The starting design is a 124-residue nanobody set against a Lreu_0056 family protein from Limosilactobacillus reuteri.

Target sequence: MTAQQSSSSNKAQEQSSSTSTASESNLSPQQLGTLVALYQDPDWFKEYLKDGIMYYGTEDGSGKEIAGYNYVTANGDPTSYIYFKQNGDDVTIKQVIPEGDESVAEASLHTKHITVSRLLSDYYVNQSQKDEVNGYADQLKPESQYQSDMENKN

Starting nanobody: QVQLVESGGGLVQPGGSLRLSCAASGFTVKYYVMAWFRQAPGKEREGVSWLFGASGRTTYVDSVKDRFTISRHNANNTVYLQMNMLKPEDTAIYYCAAGMPLFRAGLNIPFDYWGQGTQVTVSS

A model of the two together, with the target as the first chain:
């Protein structure tokens, strides 16, 4: 009972997406981000995930249009962000599209919609698919790790 | 030590083509934003083309769009600028530059590494 401090720290790591089964009502940001990335650009996502430079996080309101969105990104590259936000079964997806020598942090955003039901039916049906998606979700790094990774020259 | 070395510049007639190369050492171009800048005599240095390494996306200043193509060869750690339909106003020293993306900084890339430049002259 009293070992919960160490356990909850280790439990949080051990219980990240590897023990969770996704559903419409309990998707983690990493699981939803993985499903969205597989829908948007699966070969790119898998390549940079394998390279160890895929990160996830939440936009804290610095960009008004994307305030409160979750994201995945390759290496923090501004053109690699896939922003997503779930409202019930609907997932709104936004991506930055650079045009010319734009200097504005909020360049043009391309918006798409897809349902969680569709994502699950496409990518999360049999056990092999679930294991694959959960494995990818486990490989996403939190934004807080980015600075440390750059200093260590992964 | 980080080094960017441009080559491929020269004299070419209007309408001609040149391919610039930028050989990089000390970092991996795949993960950087790579760019070409140019500076004509008496003018400020201006951006020409960008390749966002982690997405593979490219962009160009309007004056060179559809004439210039930025590309890379990751195994050689080299970036290229293919310049077609060259005009006298393209005459400049061309510089290769590299910048590490800053998380949430948008398209404002701090280009910390620069080559020495290669001269391109478009003249009849």

Residues are numbered sequentially along each chain, not by an antibody scheme. All three binding loops reach the target. In CDR1, Lys30 forms salt bridges with target Glu47 and Asp51. In CDR2, Phe52 lies across the target's Asp77–Pro78–Thr79 stretch, and the backbone of Ala54 hydrogen-bonds to target Trp44 and Asp77. In CDR3, Phe103 sits among several target tyrosines, while Arg104 pairs with target Asp60 and Glu143.

Every structure here is modelled, and every verdict on binding comes from a computed score for the interface, with nothing measured. Each variant mutates the nanobody and is compared with the current lead, initially the starting design.

What happens with Phe103→Ala and Arg104→Thr in CDR3?

Prediction: Affinity is lower. Phe103 packed against target Tyr55, Tyr71, Thr73, Gly76, Glu143 and Tyr146, and Arg104 supplied two salt bridges and two hydrogen bonds. Their small replacements only graze target Tyr81. Alanine probably leaves the aromatic site unfilled, though either mutation could contribute.

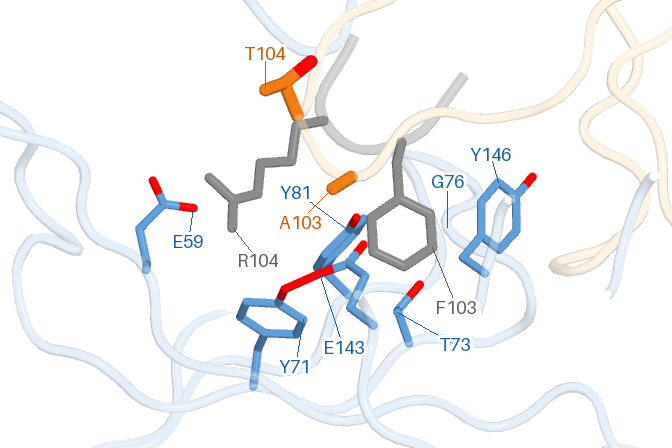
Phe103→Ala and Arg104→Thr, with old side chains gray, new ones orange, and target residues including Tyr71, Glu143 and Tyr146 blue. Dashes in these pictures mark polar contacts in a single prediction; the text follows the consensus of the predictions, so the two can differ.

How does Ser55→Phe in CDR2 fare alongside Phe103→Arg?

Prediction: The pair is expected to destabilize the complex greatly. No reliable pose emerges, so the new contacts are unknown. Phenylalanine lacks the hydroxyl that Ser55 used to bond to target Thr79, and arginine may be a poor substitute for a ring among tyrosines.

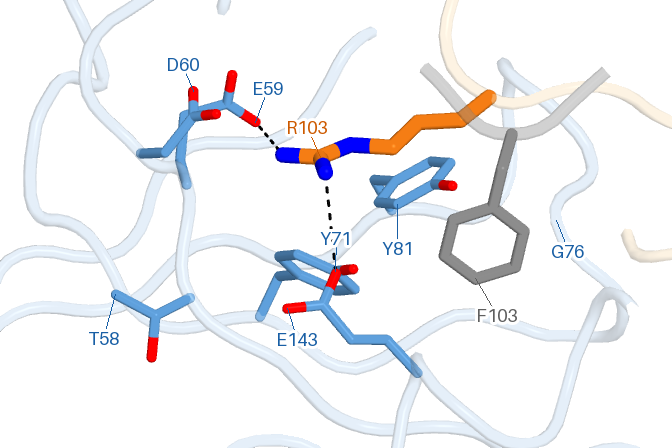
Phe103→Arg with target Asp60, Tyr71, Tyr81 and Glu143.

What do Met100→Arg and Ala105→Gly do in CDR3?

Prediction: Affinity is higher, and this variant becomes the current lead. Arg100 rests against target Met150 just as methionine did, and position 105 has no lasting contact before or after. The contacts do not explain the gain.

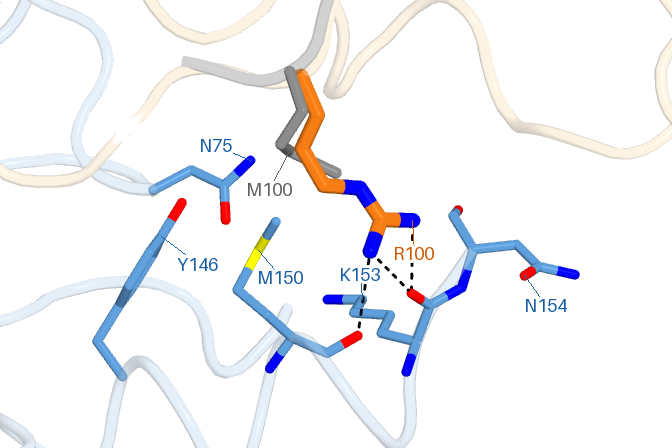
Met100→Arg with target Tyr146, Met150 and Asn154.

Where do Phe52→Thr and Arg57→Ile, both in CDR2, leave the design?

Prediction: It is far inferior by the score. Ile57 keeps arginine's contact with target Thr79 and adds Pro98, but Thr52 only brushes the Asp77–Thr79 stretch that phenylalanine covered. Lys30 and Gly53 also lose touch with target Tyr48. Removing the ring's broad surface is the likelier cause.

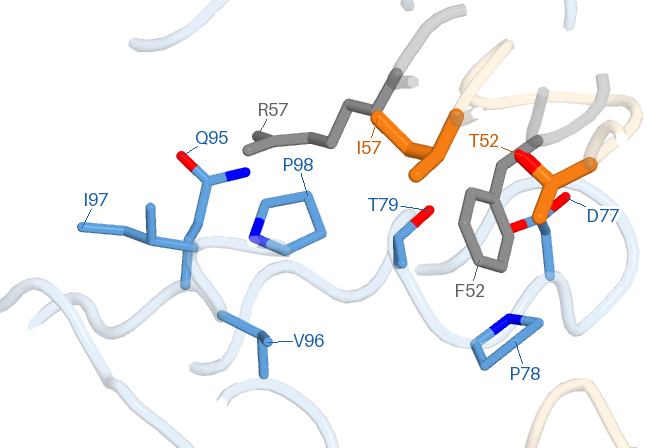
Phe52→Thr and Arg57→Ile with target Asp77, Pro78, Thr79 and Pro98.

And if Tyr32→Thr in CDR1 accompanies Phe52→Ser?

Prediction: Affinity is much lower, and the model finds no dependable pose. Tyr32 had no stable contact with the target, whereas Phe52 covered three of its residues. This again suggests a need for bulk at 52, although Tyr32 might support the nanobody's own loops.

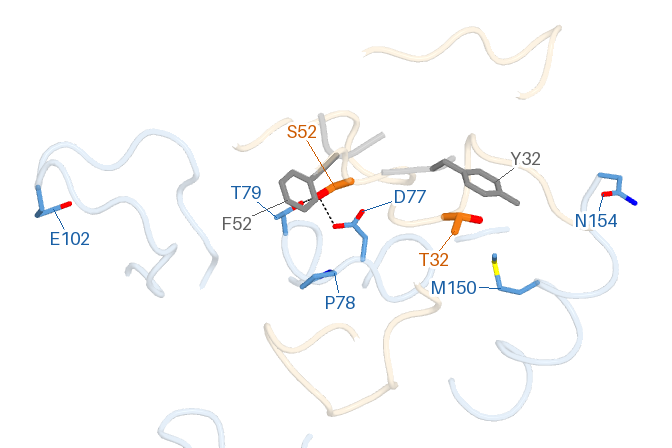
Tyr32→Thr and Phe52→Ser with target Asp77, Pro78, Thr79 and Asn154.

What follows from Gly26→Gln in CDR1 with Arg104→Phe?

Prediction: These mutations destabilize the modelled complex. Gly26 only skimmed target Asn154, and glutamine finds no regular partner. Phe104 gives up arginine's salt bridges and hydrogen bonds without settling against anything. Neither larger nonpolar surface at 104 nor a side chain at 26 buys a contact, but their effects cannot be separated.

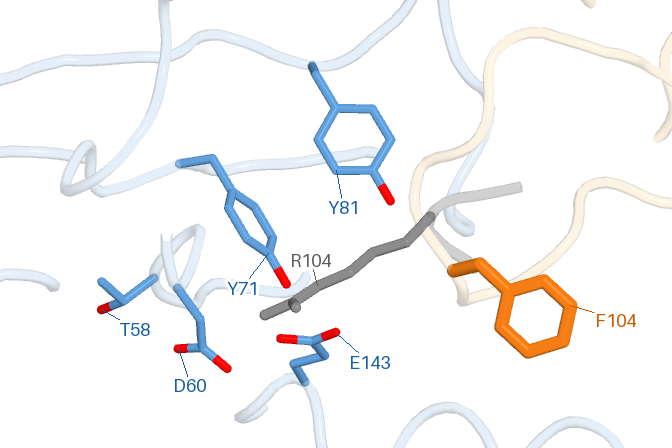
Arg104→Phe with target Asp60, Tyr81 and Glu143.

How does the score respond to Thr59→Lys in CDR2 and Pro101→Tyr in CDR3?

Prediction: The variant is inferior. Lysine, like threonine, hardly reaches target Glu102. Tyr101 retains proline's contacts and adds packing on target Pro78 and a hydrogen bond to Asp77, while the nanobody's Ile109 loses its hold on Pro78. Proline restricts the backbone, and that may matter more than added contacts.

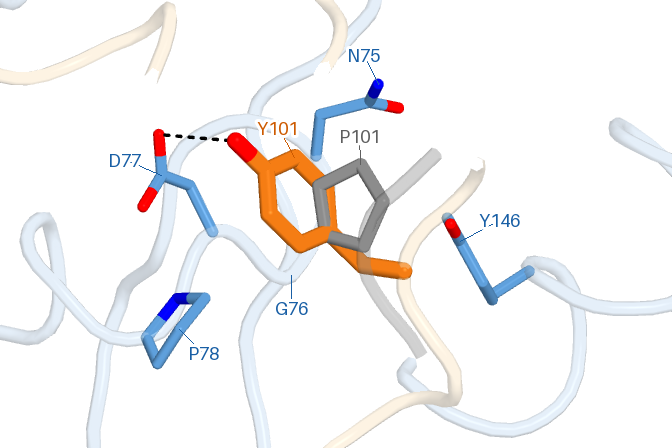
Pro101→Tyr with target Gly76, Asp77, Pro78 and Tyr146.

What is the effect of Ala54→Ser in CDR2 plus Arg104→Pro?

Prediction: Affinity is lower. Ser54 reproduces alanine's contacts with target Trp44, Tyr48, Ala74 and Asp77, and its hydroxyl adds no bond. Pro104 trades arginine's polar network for contact with target Tyr146. That is the larger change and the likelier cause, perhaps through altered loop shape.

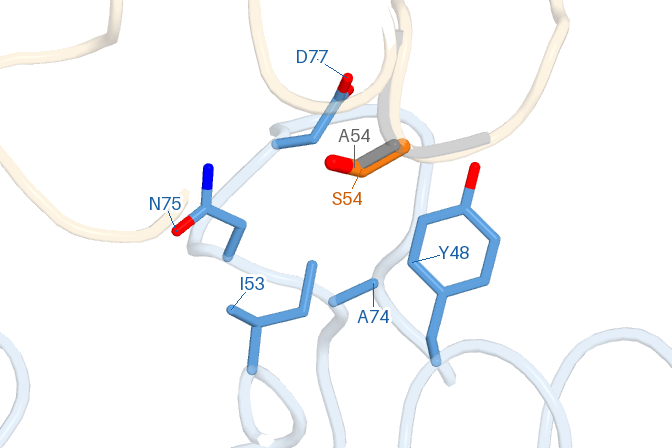
Ala54→Ser with target Tyr48, Ala74 and Asp77.

What about Arg104→Asp together with Leu107→Phe in CDR3?

Prediction: The pair is expected to stabilize the complex, and both mutations enter the current lead. Leu107 touched target Pro78 and Val104. The broader phenylalanine also reaches Thr79, Val96 and Ala105, and Arg57 gains a hydrogen bond to the target's Val96 backbone. Asp104 merely grazes target Tyr81, so arginine's salt bridges are dispensable here. Fuller coverage of a largely nonpolar patch plausibly drives the gain, though Phe107 is not tested alone.

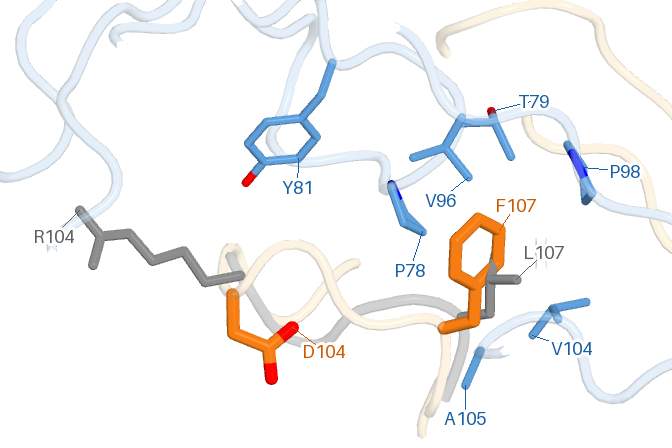
Arg104→Asp and Leu107→Phe with target Pro78, Thr79, Tyr81, Val96 and Val104.

How do Pro101→Thr and Asp104→Pro compare with this lead?

Prediction: They are far inferior by the score. Thr101 adds hydrogen bonds to target Asn75, Gly76 and Tyr146, while Pro104 loses aspartate's faint contact. Elsewhere, Phe103 comes away from target Tyr55 and Thr73, and Phe52 from Pro78. Moving a proline along CDR3 may reshape the loop and unseat these rings.

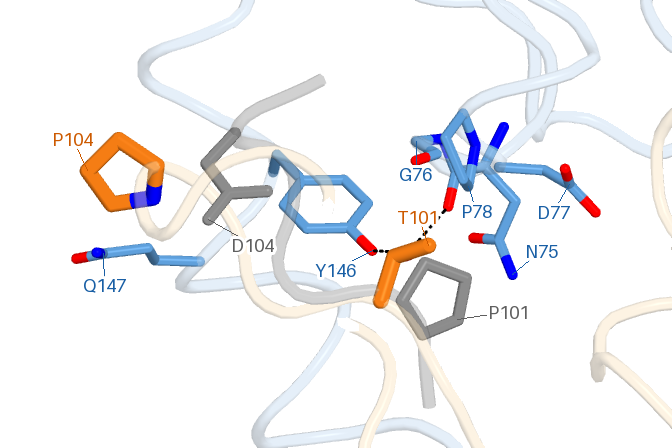
Pro101→Thr and Asp104→Pro with target Asn75, Gly76 and Tyr146.

What comes of Tyr32→Lys with Arg57→Tyr?

Prediction: Affinity is lower. Lys32 loses tyrosine's fleeting touch on target Asn154. Tyr57 lies against target Thr79 and Pro98 but gives up arginine's hydrogen bonds to the backbone of Thr79 and Val96, and Ser55 leaves target Ser80. These contacts do not settle which mutation is responsible.

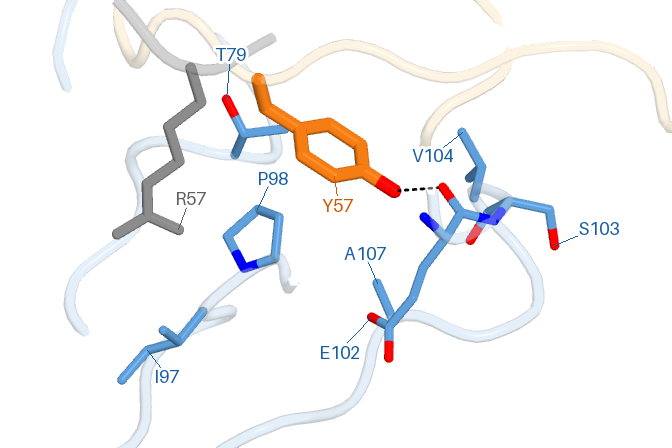
Arg57→Tyr with target Thr79, Pro98 and Val104.

What happens with Pro101→Asn and Phe103→Asn?

Prediction: The modelled complex is strongly destabilized. Asn101 keeps the backbone hydrogen bond to target Tyr146 but loses Gly76. Asn103 only brushes target Gly76 and Tyr81, abandoning the ring's extensive packing, and Ile109 leaves target Pro78. A small amide probably cannot fill the space among the tyrosines.

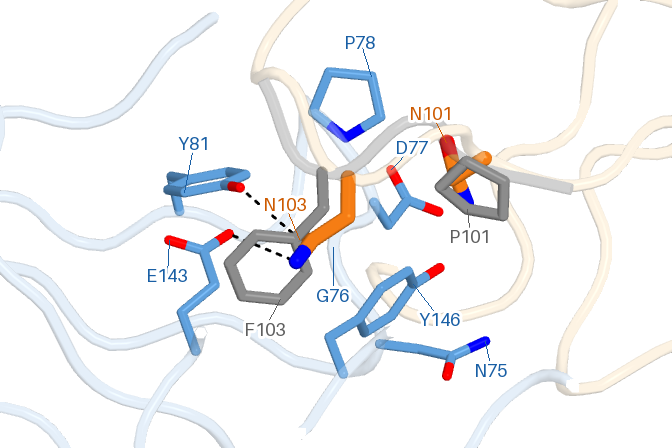
Pro101→Asn and Phe103→Asn with target Gly76, Tyr81 and Tyr146.

How does Thr59→Met fare with Gly105→Ala?

Prediction: The score ranks this variant as inferior. Met59 reaches target Val104, where threonine had no consistent contact. Ala105 loses glycine's light touches on target Pro78, Tyr81 and Tyr83. Glycine may let the loop approach more closely, which would fit its arrival in an earlier lead, but neither variant isolates it.

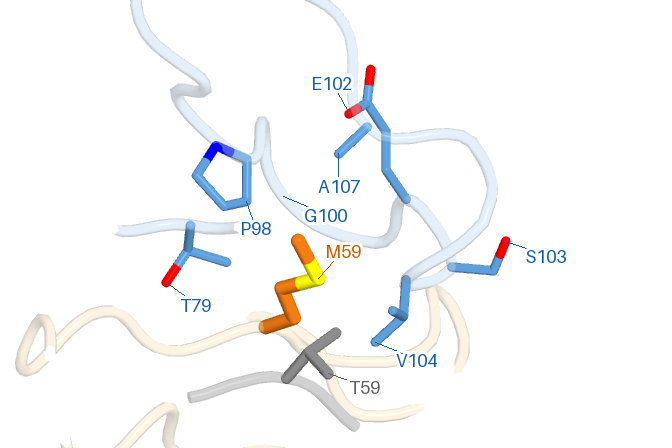
Thr59→Met with target Pro98, Ser103 and Val104.

What do Ala54→Thr and Arg57→Tyr do together?

Prediction: Affinity is higher, making this variant the current lead. Thr54 preserves alanine's backbone hydrogen bonds to target Trp44 and Asp77 and adds side-chain bonds to Asp77 and the Ala74 backbone. Tyr57 again exchanges hydrogen bonds for packing on target Pro98. The same tyrosine scored poorly alongside Lys32, so the partner mutation matters, and Thr54 is the likelier source of this gain. Its branched shape may position a hydroxyl better than serine did.

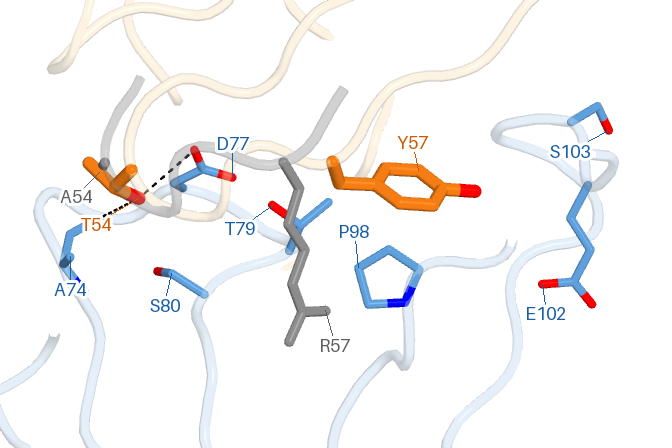
Ala54→Thr and Arg57→Tyr with target Ala74, Asp77, Thr79 and Pro98.

Where does Pro101→Thr with Phe103→Trp rank?

Prediction: It is far inferior to the current lead. Trp103 keeps every phenylalanine contact and adds a hydrogen bond to target Glu143, while Thr101 adds one to the Asn75 backbone. Gly53 loses its bond to target Asp77, but the contacts hardly explain so large a drop. Losing proline's rigidity or crowding in a bigger ring could each contribute.

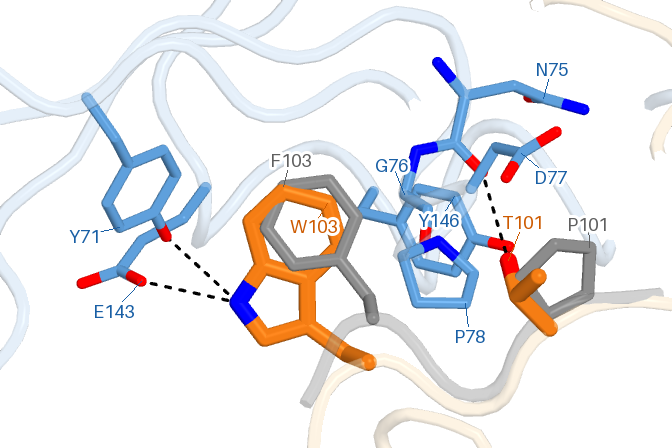
Pro101→Thr and Phe103→Trp with target Tyr71, Asn75, Glu143 and Tyr146.

What results from Phe107→Leu and Pro110→Glu in CDR3?

Prediction: Affinity falls steeply. Leu107 holds target Pro78 and Val104 but no longer reaches Thr79, and Thr59 loses target Ser103. Neither residue at 110 engages the target steadily. The result fits a preference for a ring at 107, although glutamate could also loosen the loop or add unwelcome charge near this acidic target.

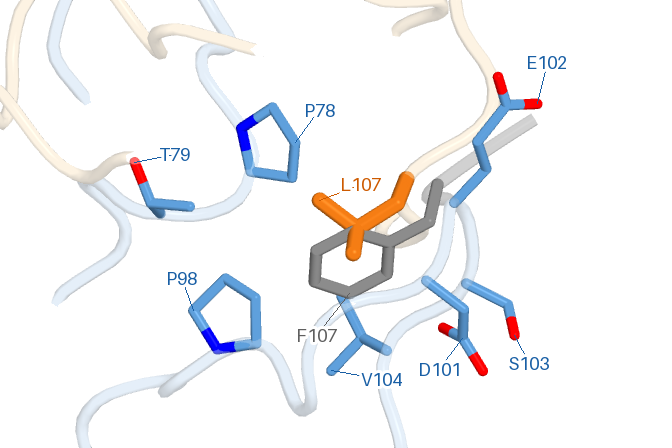
Phe107→Leu with target Pro78, Thr79 and Val104.

What if Ser55→Ile is paired with Pro101→Thr?

Prediction: The pair greatly destabilizes the computed complex. Ile55 packs against target Trp44, Thr79 and Ser80 but cannot make serine's hydrogen bond to Thr79. Thr101 keeps only the backbone bond to target Tyr146, losing proline's packing on Gly76 through Pro78. Lys30 also drops its salt bridge to target Asp51, and Thr54 its bond to Ala74, suggesting a disturbance across all three loops.

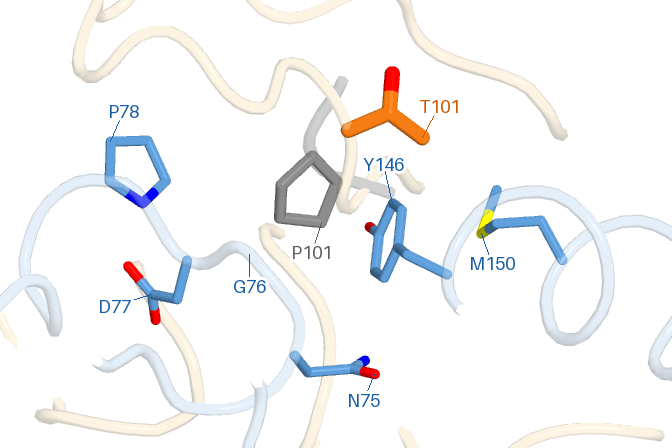
Pro101→Thr with target Gly76, Asp77, Pro78 and Tyr146.

How do Pro101→Thr and Asp104→Pro behave in the lead carrying Thr54 and Tyr57?

Prediction: Affinity is lower, though the drop is smaller than when this pair was tried before. Thr101 retains proline's packing and adds hydrogen bonds to target Asn75 and Tyr146. Pro104, like aspartate, scarcely meets target Tyr81. The contacts look richer and do not account for the loss, which again hints at loop shape.

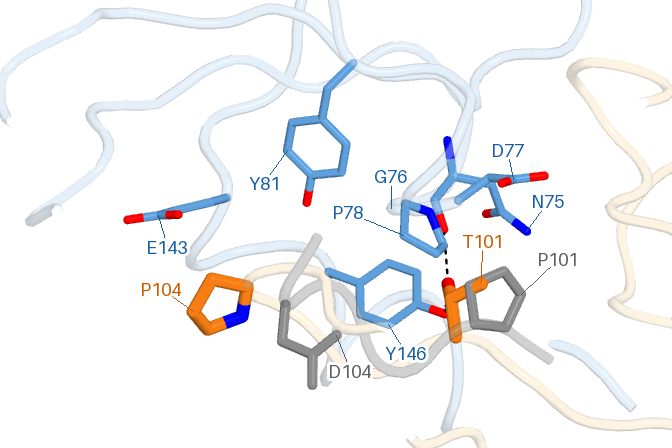
Pro101→Thr and Asp104→Pro with target Asn75, Tyr81 and Tyr146.

The best design overall carries Ala54→Thr, Arg57→Tyr, Met100→Arg, Arg104→Asp, Ala105→Gly and Leu107→Phe. Its interface is confidently modelled, and its predicted affinity is far higher than the starting design's.

Final nanobody: QVQLVESGGGLVQPGGSLRLSCAASGFTVKYYVMAWFRQAPGKEREGVSWLFGTSGYTTYVDSVKDRFTISRHNANNTVYLQMNMLKPEDTAIYYCAAGRPLFDGGFNIPFDYWGQGTQVTVSS

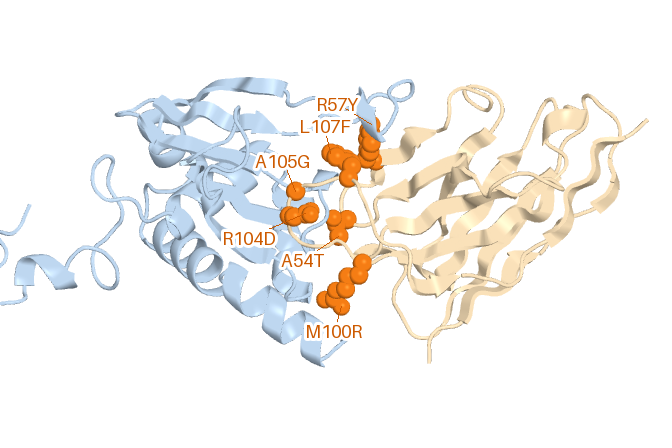
The whole final complex, with the target pale blue, the nanobody pale orange, and side chains that differ from the start as orange spheres.

For this target, the predictions favor three phenylalanines: Phe52 and Phe107 over the target's Pro78–Thr79 stretch, and Phe103 among its Tyr55, Tyr71 and Tyr146. They favor small hydroxyl side chains in CDR2, with Thr54 bonding to target Ala74 and Asp77, and Ser55 to Thr79. In CDR3 they favor proline at 101 and, more tentatively, glycine at 105. Lys30 and Tyr31 supply charge and hydrogen bonding at target Glu47 and Asp51, though neither was varied, while position 104 can do without salt bridges.

Because mutations came in pairs, these preferences remain inferences. The changes to avoid, by the predictions, are shrinking the three rings, putting a bulky nonpolar residue at 55, and replacing Pro101, even with a side chain that offers more hydrogen bonds.